The target was an IPT/TIG domain-containing protein from Rhizobium.

Target sequence: MSKDKAEAEVKIDSLDPDPVEAPLFANKNFKIVGHGFSNKDLEVFISTDKKGSNKISEIKMSIDGHTTTTDDFLMVIAKPELGAPMKTVLWVAVELNGKFQDAKEGFKVV

Starting nanobody, numbered sequentially along the chain: QVQLVESGGGLVQAGGSLRLSCAASGRGFSDYVMGWFRQAPGKERDIVAAISGDGGKTYYADSVKGRFTISRDNAKNTVYLQMNSLKPEDTAVYYCNAVWNDDDTGTSYESWGQGTQVTVSS

A model of the two together, with the target as the first chain:
């Protein structure tokens, strides 16, 4: 019996655009649609898998602007650096207080 | 915005060399990440090489590492692709690409050249 889905507070429903195609060495702004994004201490990152188990440190991620008044989407910026996997479809993942919440497939460095 | 014009393509024998040039017009060339992409018939456009605005970081696709060298001359607003040890599979239209970041919004903008044909005969 899996416990991790019953307790998630943050959910990713979709990416806008889908897929996200991010240029190497440059910023890519995109939207994550779902719920729970008014929570504090969110971290967004790119992972090789749907469980967020392998964060890709070569793709720098940040939350763009203030989204604390809007729970249903998050604006984020990705900057792929040298060493990022190229042309491989990757996962956009979110943690809350260091605890994995959800991931959505659809990020690619081009 | 920037306009990009490629040159230096042509027909070359396998094992030969070509140097592609991409002249950029407009302002702020040193703020641009410059790249070379290629598209062979029936295939998607793929990245070949990229170089950061200050020239300090470079990327090469595995298929061209050790054979191709990207460089830039910011005084001439030009990016180059030196292609050595050319193979028939390098045959493609090669496109110059420029990407810049708007630091205030975190977005990036792209410009593309019209492309230059490289044909490598066996």
């Amino acid at each position: 019996m899996s416990k991790d889905k019953a307790e998630a507070e943050v959910k990713i429903d979709s990416l806008d655009p889908d897929p996200v195609e991010a240029p190497l060495f440059a910023n890519k702004n995109f939207k994550i649609v779902g719920h729970g994004f008014s929570n504090k201490d969110l971290e967004v990152f790119i992972s090789t898998d749907k469980k967020g188990s392998n964060k890709i440190s070569e793709i720098k991620m940040s939350i763009d602007g203030h989204t604390t008044t809007t729970d249903d989407f998050l604006m984020v910026i990705a900057k792929p650096e040298l060493g990022a996997p190229m042309k491989t479809v990757l996962w956009v993942a979110v943690e809350l207080n260091g605890k994995f919440q959800d991931a959505k497939e659809g990020f690619k460095v081009v | 915005q920037v306009q990009l014009v490629e040159s230096g393509g042509g027909l070359v024998q396998a094992g030969g060399s070509l140097r592609l040039s991409c002249a950029a017009s407009g302002r702020g060339f040193s703020d641009y990440v410059m790249g070379w992409f290629r598209q062979a018939p029936g295939k998607e456009r793929d990245i070949v090489a990229a170089i950061s605005g200050d020239g300090g970081k470079t990327y090469y696709a595995d298929s061209v590492k050790g054979r191709f060298t990207i460089s830039r001359d910011n005084a001439k607003n030009t990016v180059y692709l030196q292609m050595n040890s050319l193979k028939p599979e390098d045959t493609a239209v090669y496109y110059c690409n420029a990407v810049w970041n708007d630091d205030d919004t975190g977005t990036s903008y792209e410009s593309w050249g019209q492309g230059t044909q490289v044909t490598v005969s066996s």

Binding was never measured; all structures and effects described here were computational predictions.

Candidate 1 introduced K57Y and V99A into the starting nanobody, the initial template. In CDR2, K57 had rested against target F25 and formed a salt bridge with E81; in CDR3, V99 had contacted target P23 and A26. This form of the binder was predicted to grip the target far less tightly. It could not be placed reliably on the target. Loss of the charge pair or of nonpolar bulk at position 99 may have contributed.

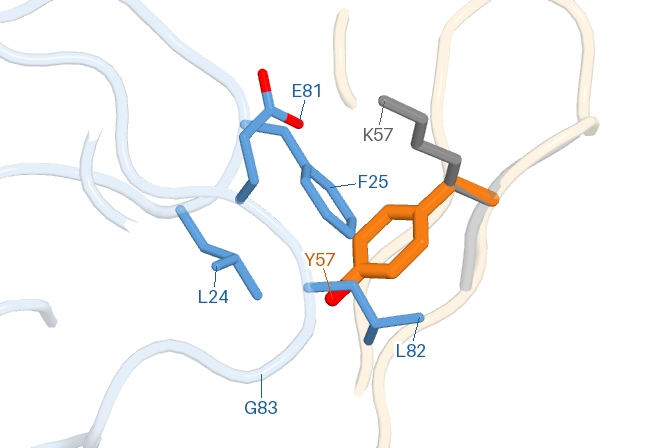
K57Y overlaid on the template pose near target L24, F25, E81 and L82, with the old side chain gray, the new one orange and target residues blue. In every panel, a dashed line is a polar contact in that particular model; the text counts only contacts that most of the models share.

Candidate 2 combined Y59A in CDR2 with S108M in CDR3. Y59 had lain against target L24, F25 and M86, and S108 had hydrogen-bonded to the backbone of target N27. The pair appeared detrimental to predicted binding. The binding geometry was uncertain, but removal of an aromatic ring from a hydrophobic patch and removal of a hydroxyl were both plausible causes.

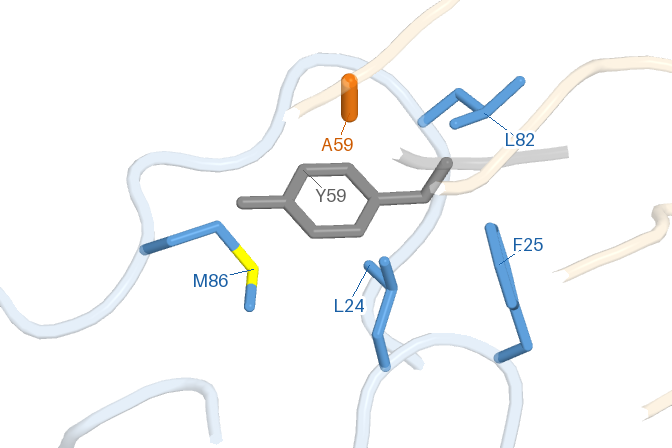
Y59A beside target L24, F25, L82 and M86.

Candidate 3 carried Y59K and V99L, changing the residues that had covered target L24, F25 and M86, and P23 and A26, respectively. Computed affinity decreased sharply relative to the template. No dependable pose emerged. Lysine brought charge to a nonpolar surface, while leucine, which branches farther from the backbone than valine, may have fitted poorly.

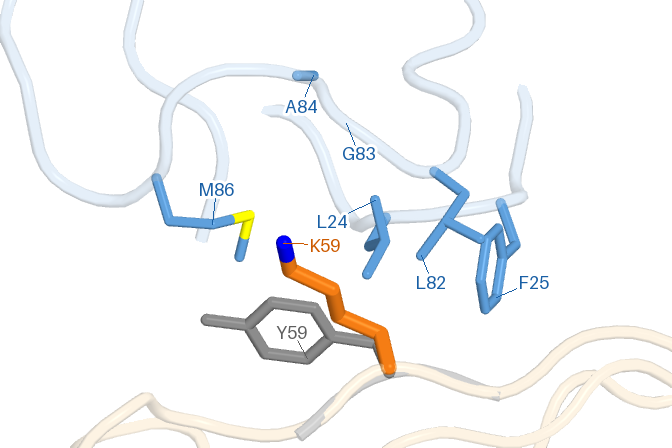
Y59K overlaid on the template pose near target L24, F25, L82 and M86.

Candidate 4 paired two CDR2 mutations, I51F and Y59I. I51 had made no consistent contact with the target, whereas Y59 had met L24, F25 and M86. Modelled binding after these mutations was weaker. The interface was left unresolved. Isoleucine retained hydrophobicity but perhaps lacked the reach of tyrosine, although I51F could also have disturbed the loop.

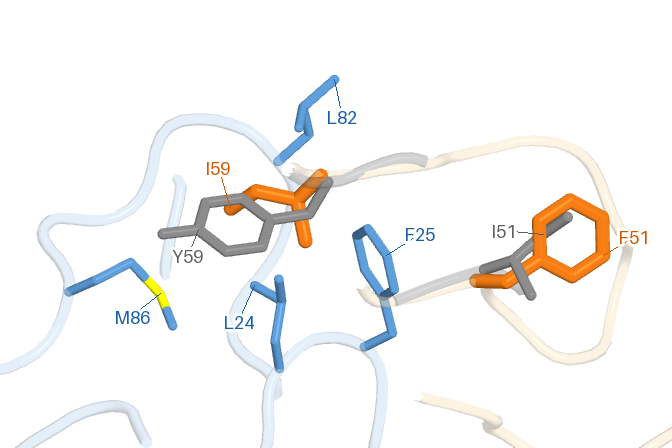
Y59I and I51F overlaid on the template pose, with target L24, F25, L82 and M86.

Candidate 5 contained Y59K alone, again replacing the ring that adjoined target L24, F25 and M86. The Y59K form was expected to hold the target less tightly. Its position on the target was uncertain, consistent with a flexible, charged chain being a poor substitute for the ring. The decline was smaller than in candidate 3, suggesting that V99L had added a penalty there.

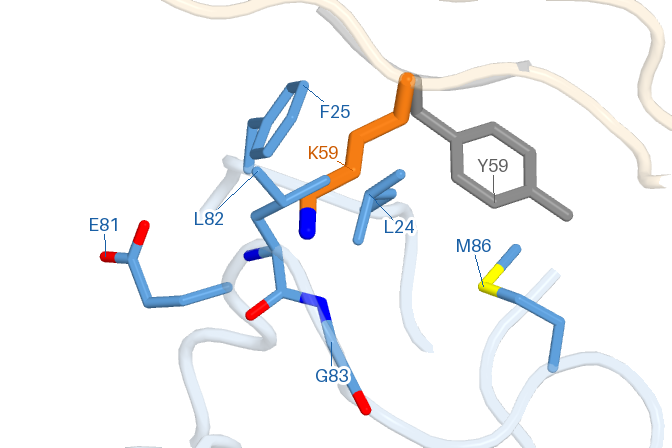
Y59K overlaid on the template pose near target L24, F25, E81, L82 and M86.

Candidate 6 carried N101L in CDR3. N101 had contacted target A26 and N27 and hydrogen-bonded to the N27 backbone. N101L appeared harmful to binding in the prediction. No well-defined complex was obtained. Leucine resembles asparagine in size but has no side-chain donor or acceptor, so the polar amide was probably what this site required.

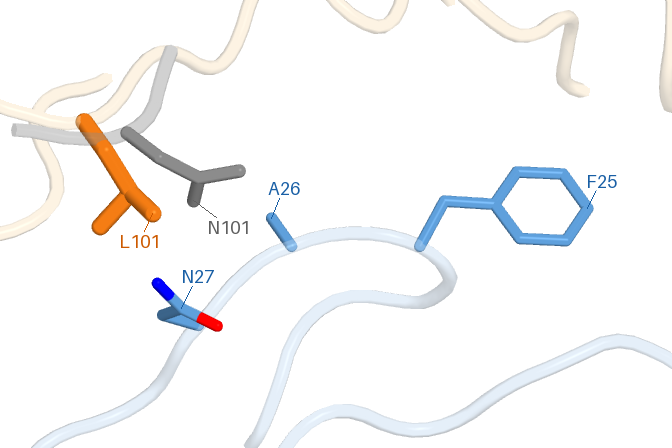
N101L overlaid on the template pose near target F25, A26 and N27.

Candidate 7 combined Y59R with G106S in CDR3. Y59 had covered target L24, F25 and M86, while G106 had only grazed target N27, K28, N29 and I77. Predicted affinity fell below that of the template. The model did not settle on a pose. Arginine, like lysine, probably suited the hydrophobic patch poorly, and serine may have restricted a turn that glycine permitted.

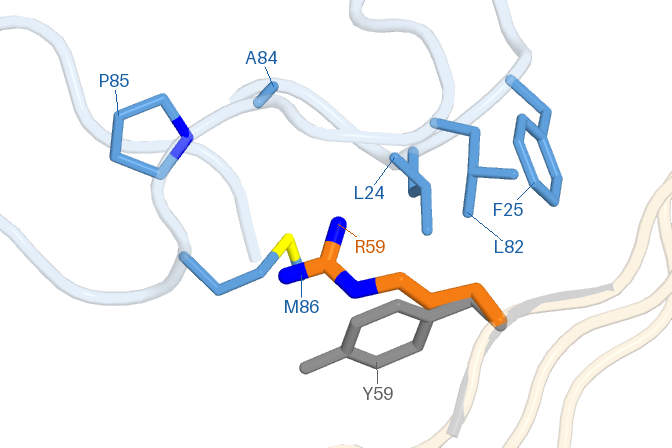
Y59R overlaid on the template pose near target L24, F25, L82 and M86.

Candidate 8 introduced K57Q and the CDR3 mutation T105V. K57 had contacted target F25 and paired with E81, and T105 had brushed target N29, D64 and I77. Computed binding afterwards was about the same, and the template was retained. Q57 kept the F25 contact without the salt bridge, while V105 lay marginally against target D64 and H66. The charge pair therefore seemed dispensable, at least alongside T105V.

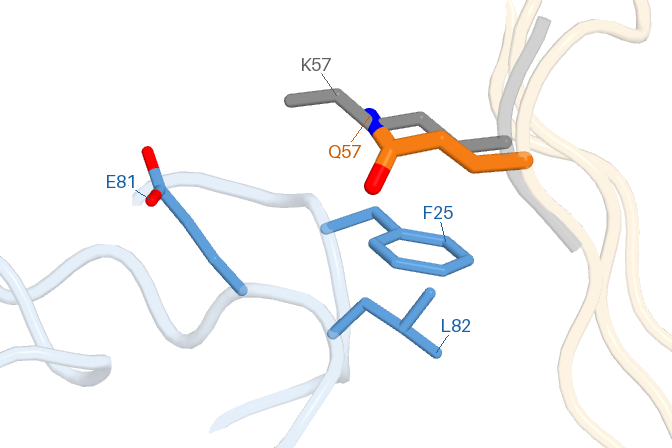
K57Q beside target F25, E81 and L82.

Candidate 9 carried K57L and N101H. The original lysine had engaged target F25 and E81, and the asparagine had met target A26 and N27, bonding to the latter's backbone. This form was predicted to grip the target much less tightly. Its contacts could not be assigned with confidence. Histidine may have been unable to reproduce the amide's hydrogen-bond geometry, but its effect was not separable from that of K57L.

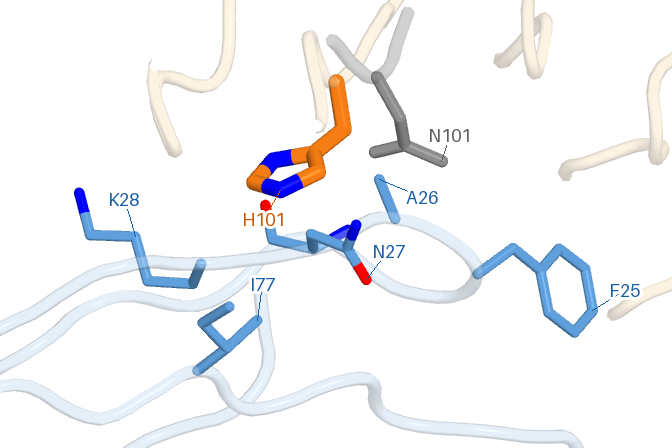
N101H overlaid on the template pose near target F25, A26, N27 and K28.

Candidate 10 contained only Y59I, at the position facing target L24, F25 and M86. Y59I appeared unfavorable for modelled binding. As in candidate 4, the pose was indeterminate, so I51F was not needed to produce a decline. Hydrophobicity alone seemed insufficient where a long, flat ring had been.

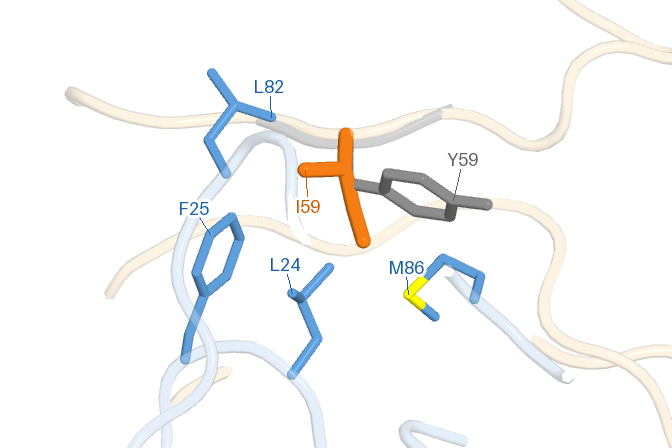
Y59I overlaid on the template pose near target L24, F25, L82 and M86.

Candidate 11 paired K57R with E110F in CDR3. K57 had contacted target F25 and E81, and E110 had lain at the edge of contact with target P23. Expected affinity decreased relative to the template. No trustworthy arrangement was found. Preserving the positive charge at position 57 was not enough; either the bulkier arginine head or the new aromatic ring could have been responsible.

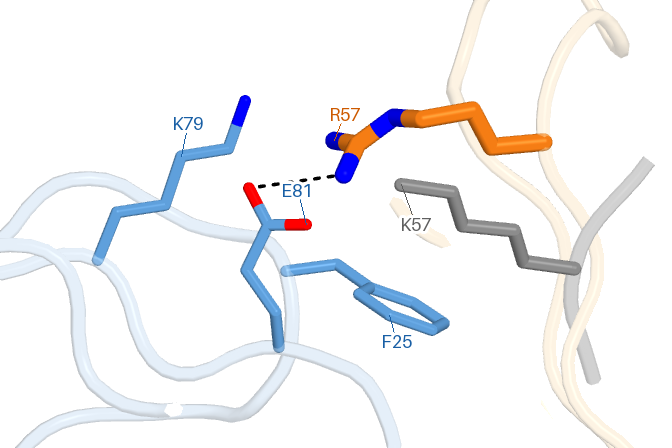
K57R beside target F25, K79 and E81.

Candidate 12 carried S52L in CDR2, where serine had scarcely reached target F25. Predicted binding after S52L was much stronger, and this candidate became the template. L52 packed against F25, and in CDR3 both D103 and the T107 backbone gained hydrogen bonds to target N27. The larger nonpolar side chain probably completed a pocket around F25, already bordered by binder V33, A50 and Y59, and may thereby have steadied the wider interface.

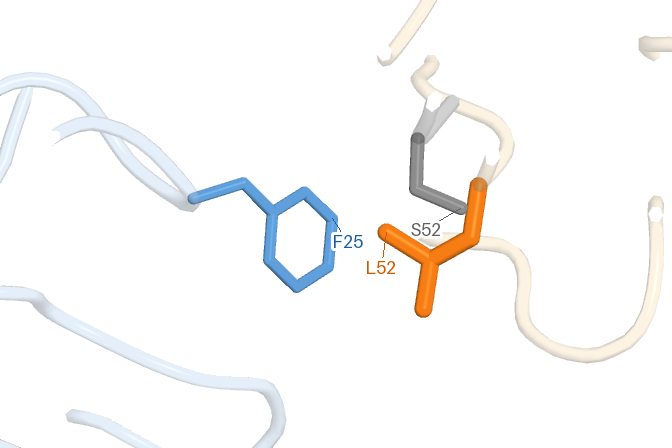
S52L beside target F25.

Candidate 13 added G28F in CDR1 and V99I. Binder G28 had made no persistent contact, and V99 in this template touched target A26. The resulting form was computed to grip the target more tightly and was adopted as the template. F28 remained out of steady contact, I99 kept the A26 contact, and binder K57 lost a contact with target L82. Isoleucine may have filled the space better while retaining valine's branching, but the contacts did not show which mutation helped.

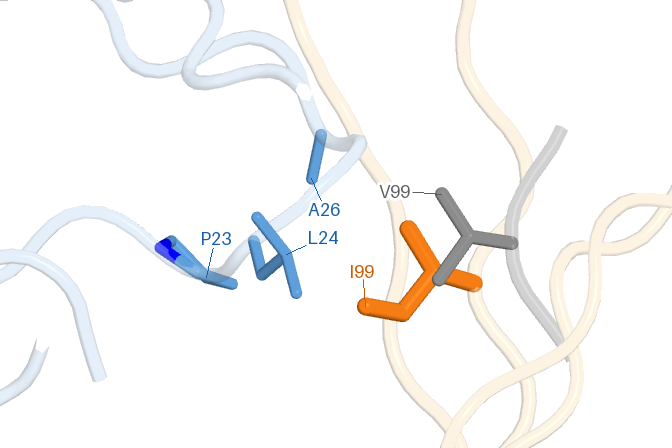
V99I beside target P23, L24 and A26.

Candidate 14 introduced W100R and Y109K, at two CDR3 positions without stable target contacts. The mutations appeared beneficial to predicted binding, and both were carried into the template. Neither new residue engaged the target consistently, but binder I99 gained a contact with target P23. The effect was presumably indirect, perhaps through loop conformation, and could not be assigned to either mutation.

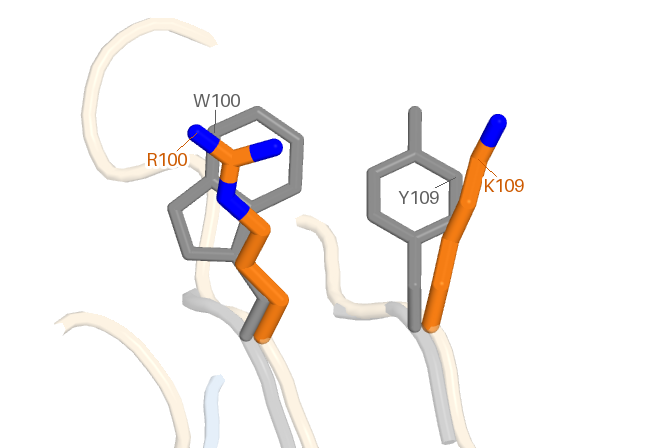
W100R and Y109K, with no target residue near enough to be drawn.

Candidate 15 carried Y59L. In the current template, Y59 spanned target L24, F25, L82 and M86. Modelled affinity dropped steeply with respect to that template. L59 retained F25 and L82 but reached neither L24 nor M86. Binder I99 also lost target P23, while N101 gained packing against target N27. The shorter aliphatic side chain apparently covered only part of the patch.

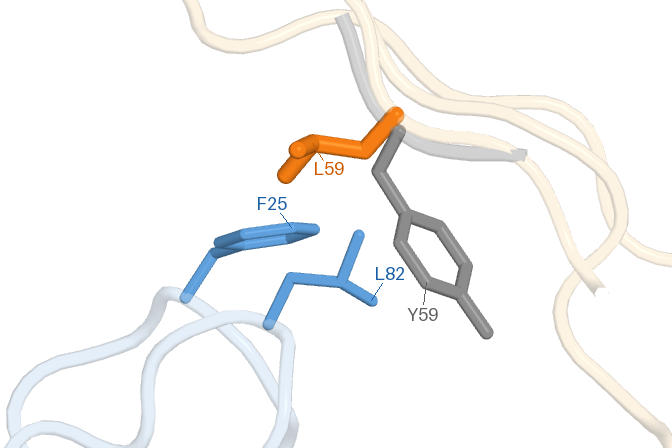
Y59L beside target F25 and L82, with the template overlaid on the new pose.

Candidate 16 combined D31N in CDR1 with the reversion L52S. D31 had no regular target partner, whereas L52 had pressed against target F25. Binding after these mutations was predicted to be weaker. Neither N31 nor S52 made a steady contact, and binder I47 lost target L24. Binder K57 regained its F25 contact and E81 salt bridge, which did not compensate. Given candidate 12, loss of the leucine was the likelier cause.

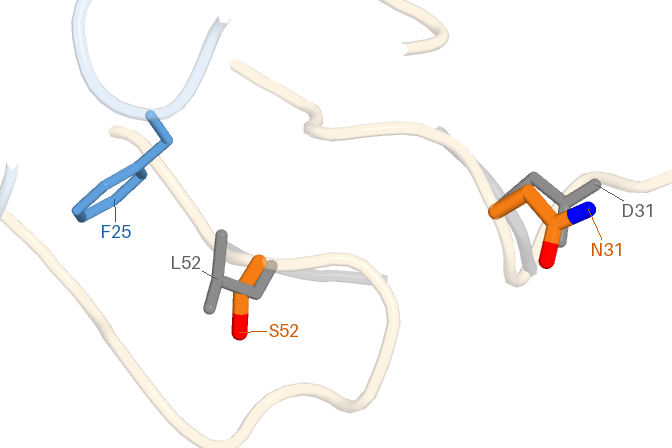
L52S and D31N, with target F25.

Candidate 17 carried T105I and S108E. T105 had made only a glancing contact with target I77, and S108 had hydrogen-bonded to the target N27 backbone. This form was expected to hold the target far less tightly. I105 skimmed target N29, and E108 formed a salt bridge with target K28 in place of the hydrogen bond. The template's salt bridge from binder D103 to target K79 and its T107 backbone bond to N27 also disappeared. The new charge pair seemed a poor exchange for this network, although T105I may have contributed.

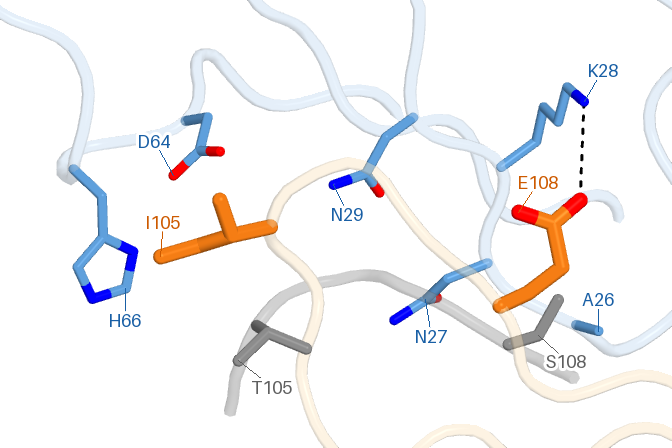
S108E and T105I, with target A26, N27, K28, N29, D64 and H66.

Candidate 18 paired L52M with Y59I. Both original residues had contacted target F25, and Y59 had also covered L24, L82 and M86. The pair appeared strongly detrimental to computed binding. M52 made no lasting contact, and I59 kept only F25 and L82. As with Y59L, binder I99 lost target P23 and N101 gained packing against N27. This resemblance suggested that losing the tyrosine explained much of the decline, though flexible methionine may also have enclosed F25 less well.

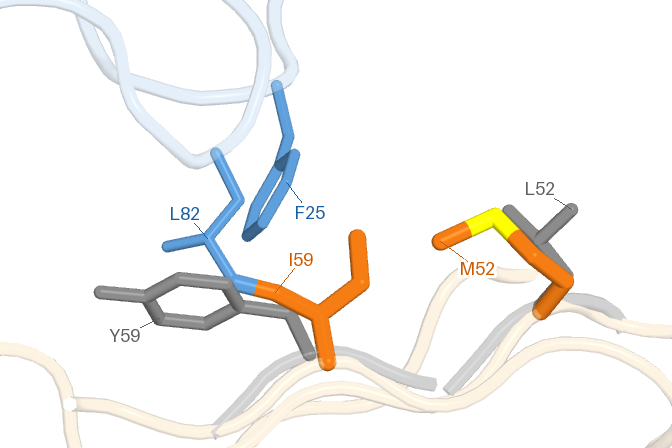
Y59I and L52M beside target F25 and L82, with the template overlaid on the new pose.

Candidate 19 introduced I99P and D103H in CDR3. I99 had contacted target P23 and A26, while D103 had hydrogen-bonded to target N27 and paired with K79. Predicted affinity decreased greatly relative to the template. The binder could not be positioned with any certainty. Proline may have distorted the backbone at the base of the loop, and histidine lacked the negative charge that complemented K79.

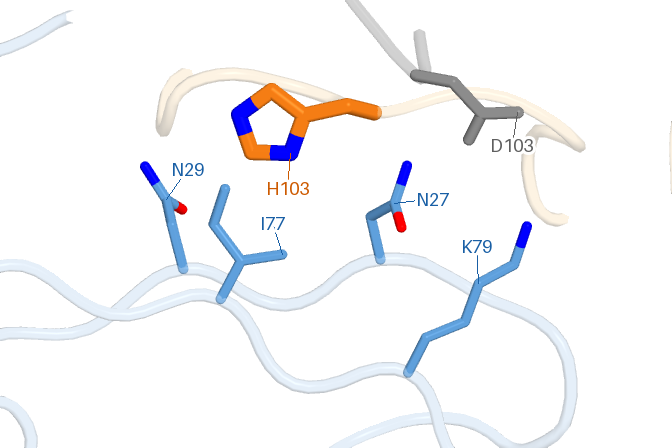
D103H overlaid on the template pose near target N27, N29, I77 and K79.

The best design overall was candidate 14, carrying G28F, S52L, V99I, W100R and Y109K. It was predicted to bind far more strongly than the starting nanobody, through a confidently modelled interface.

Final sequence: QVQLVESGGGLVQAGGSLRLSCAASGRFFSDYVMGWFRQAPGKERDIVAAILGDGGKTYYADSVKGRFTISRDNAKNTVYLQMNSLKPEDTAVYYCNAIRNDDDTGTSKESWGQGTQVTVSS

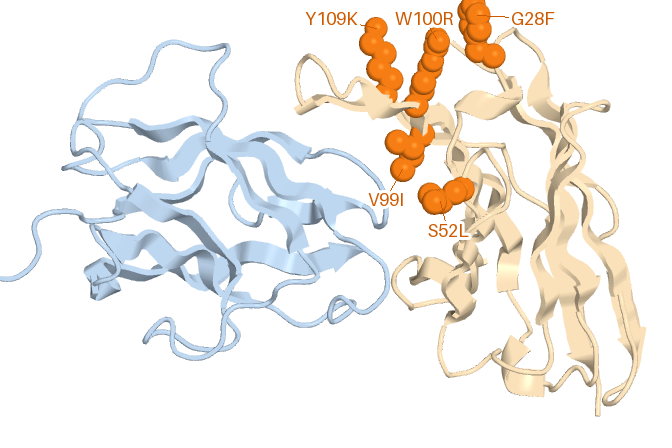
The final complex, with the target pale blue, the binder pale orange and side chains differing from the start as orange spheres.

Overall, the predictions favored a binder that enclosed target F25 with nonpolar side chains: V33, A50, L52 and Y59. Leucine at position 52 gave the clearest single gain. Tyrosine at 59, which also reached target L24, L82 and M86, outperformed every small, aliphatic or charged replacement tried. Binder I47 contacted target L24, and β-branched isoleucine at 99 covered target P23 and A26. Designs with alanine, leucine or proline at 99 fared poorly, though each carried a second mutation.

Around target N27, the predictions favored compact polar residues. Binder N101 bonded to the F25 and N27 backbones, S108 to the N27 backbone, and D103 and the T107 backbone to N27. Acidic residues at binder positions 103 and 46 paired with target K79 and K87, although position 46 was never varied. Salt bridges to target E81 or K28 did not make up for lost packing or hydrogen bonds. The changes to avoid were those that removed the ring at 59, shrank the side chain at 52, or placed bulkier or nonpolar residues in the network around target N27.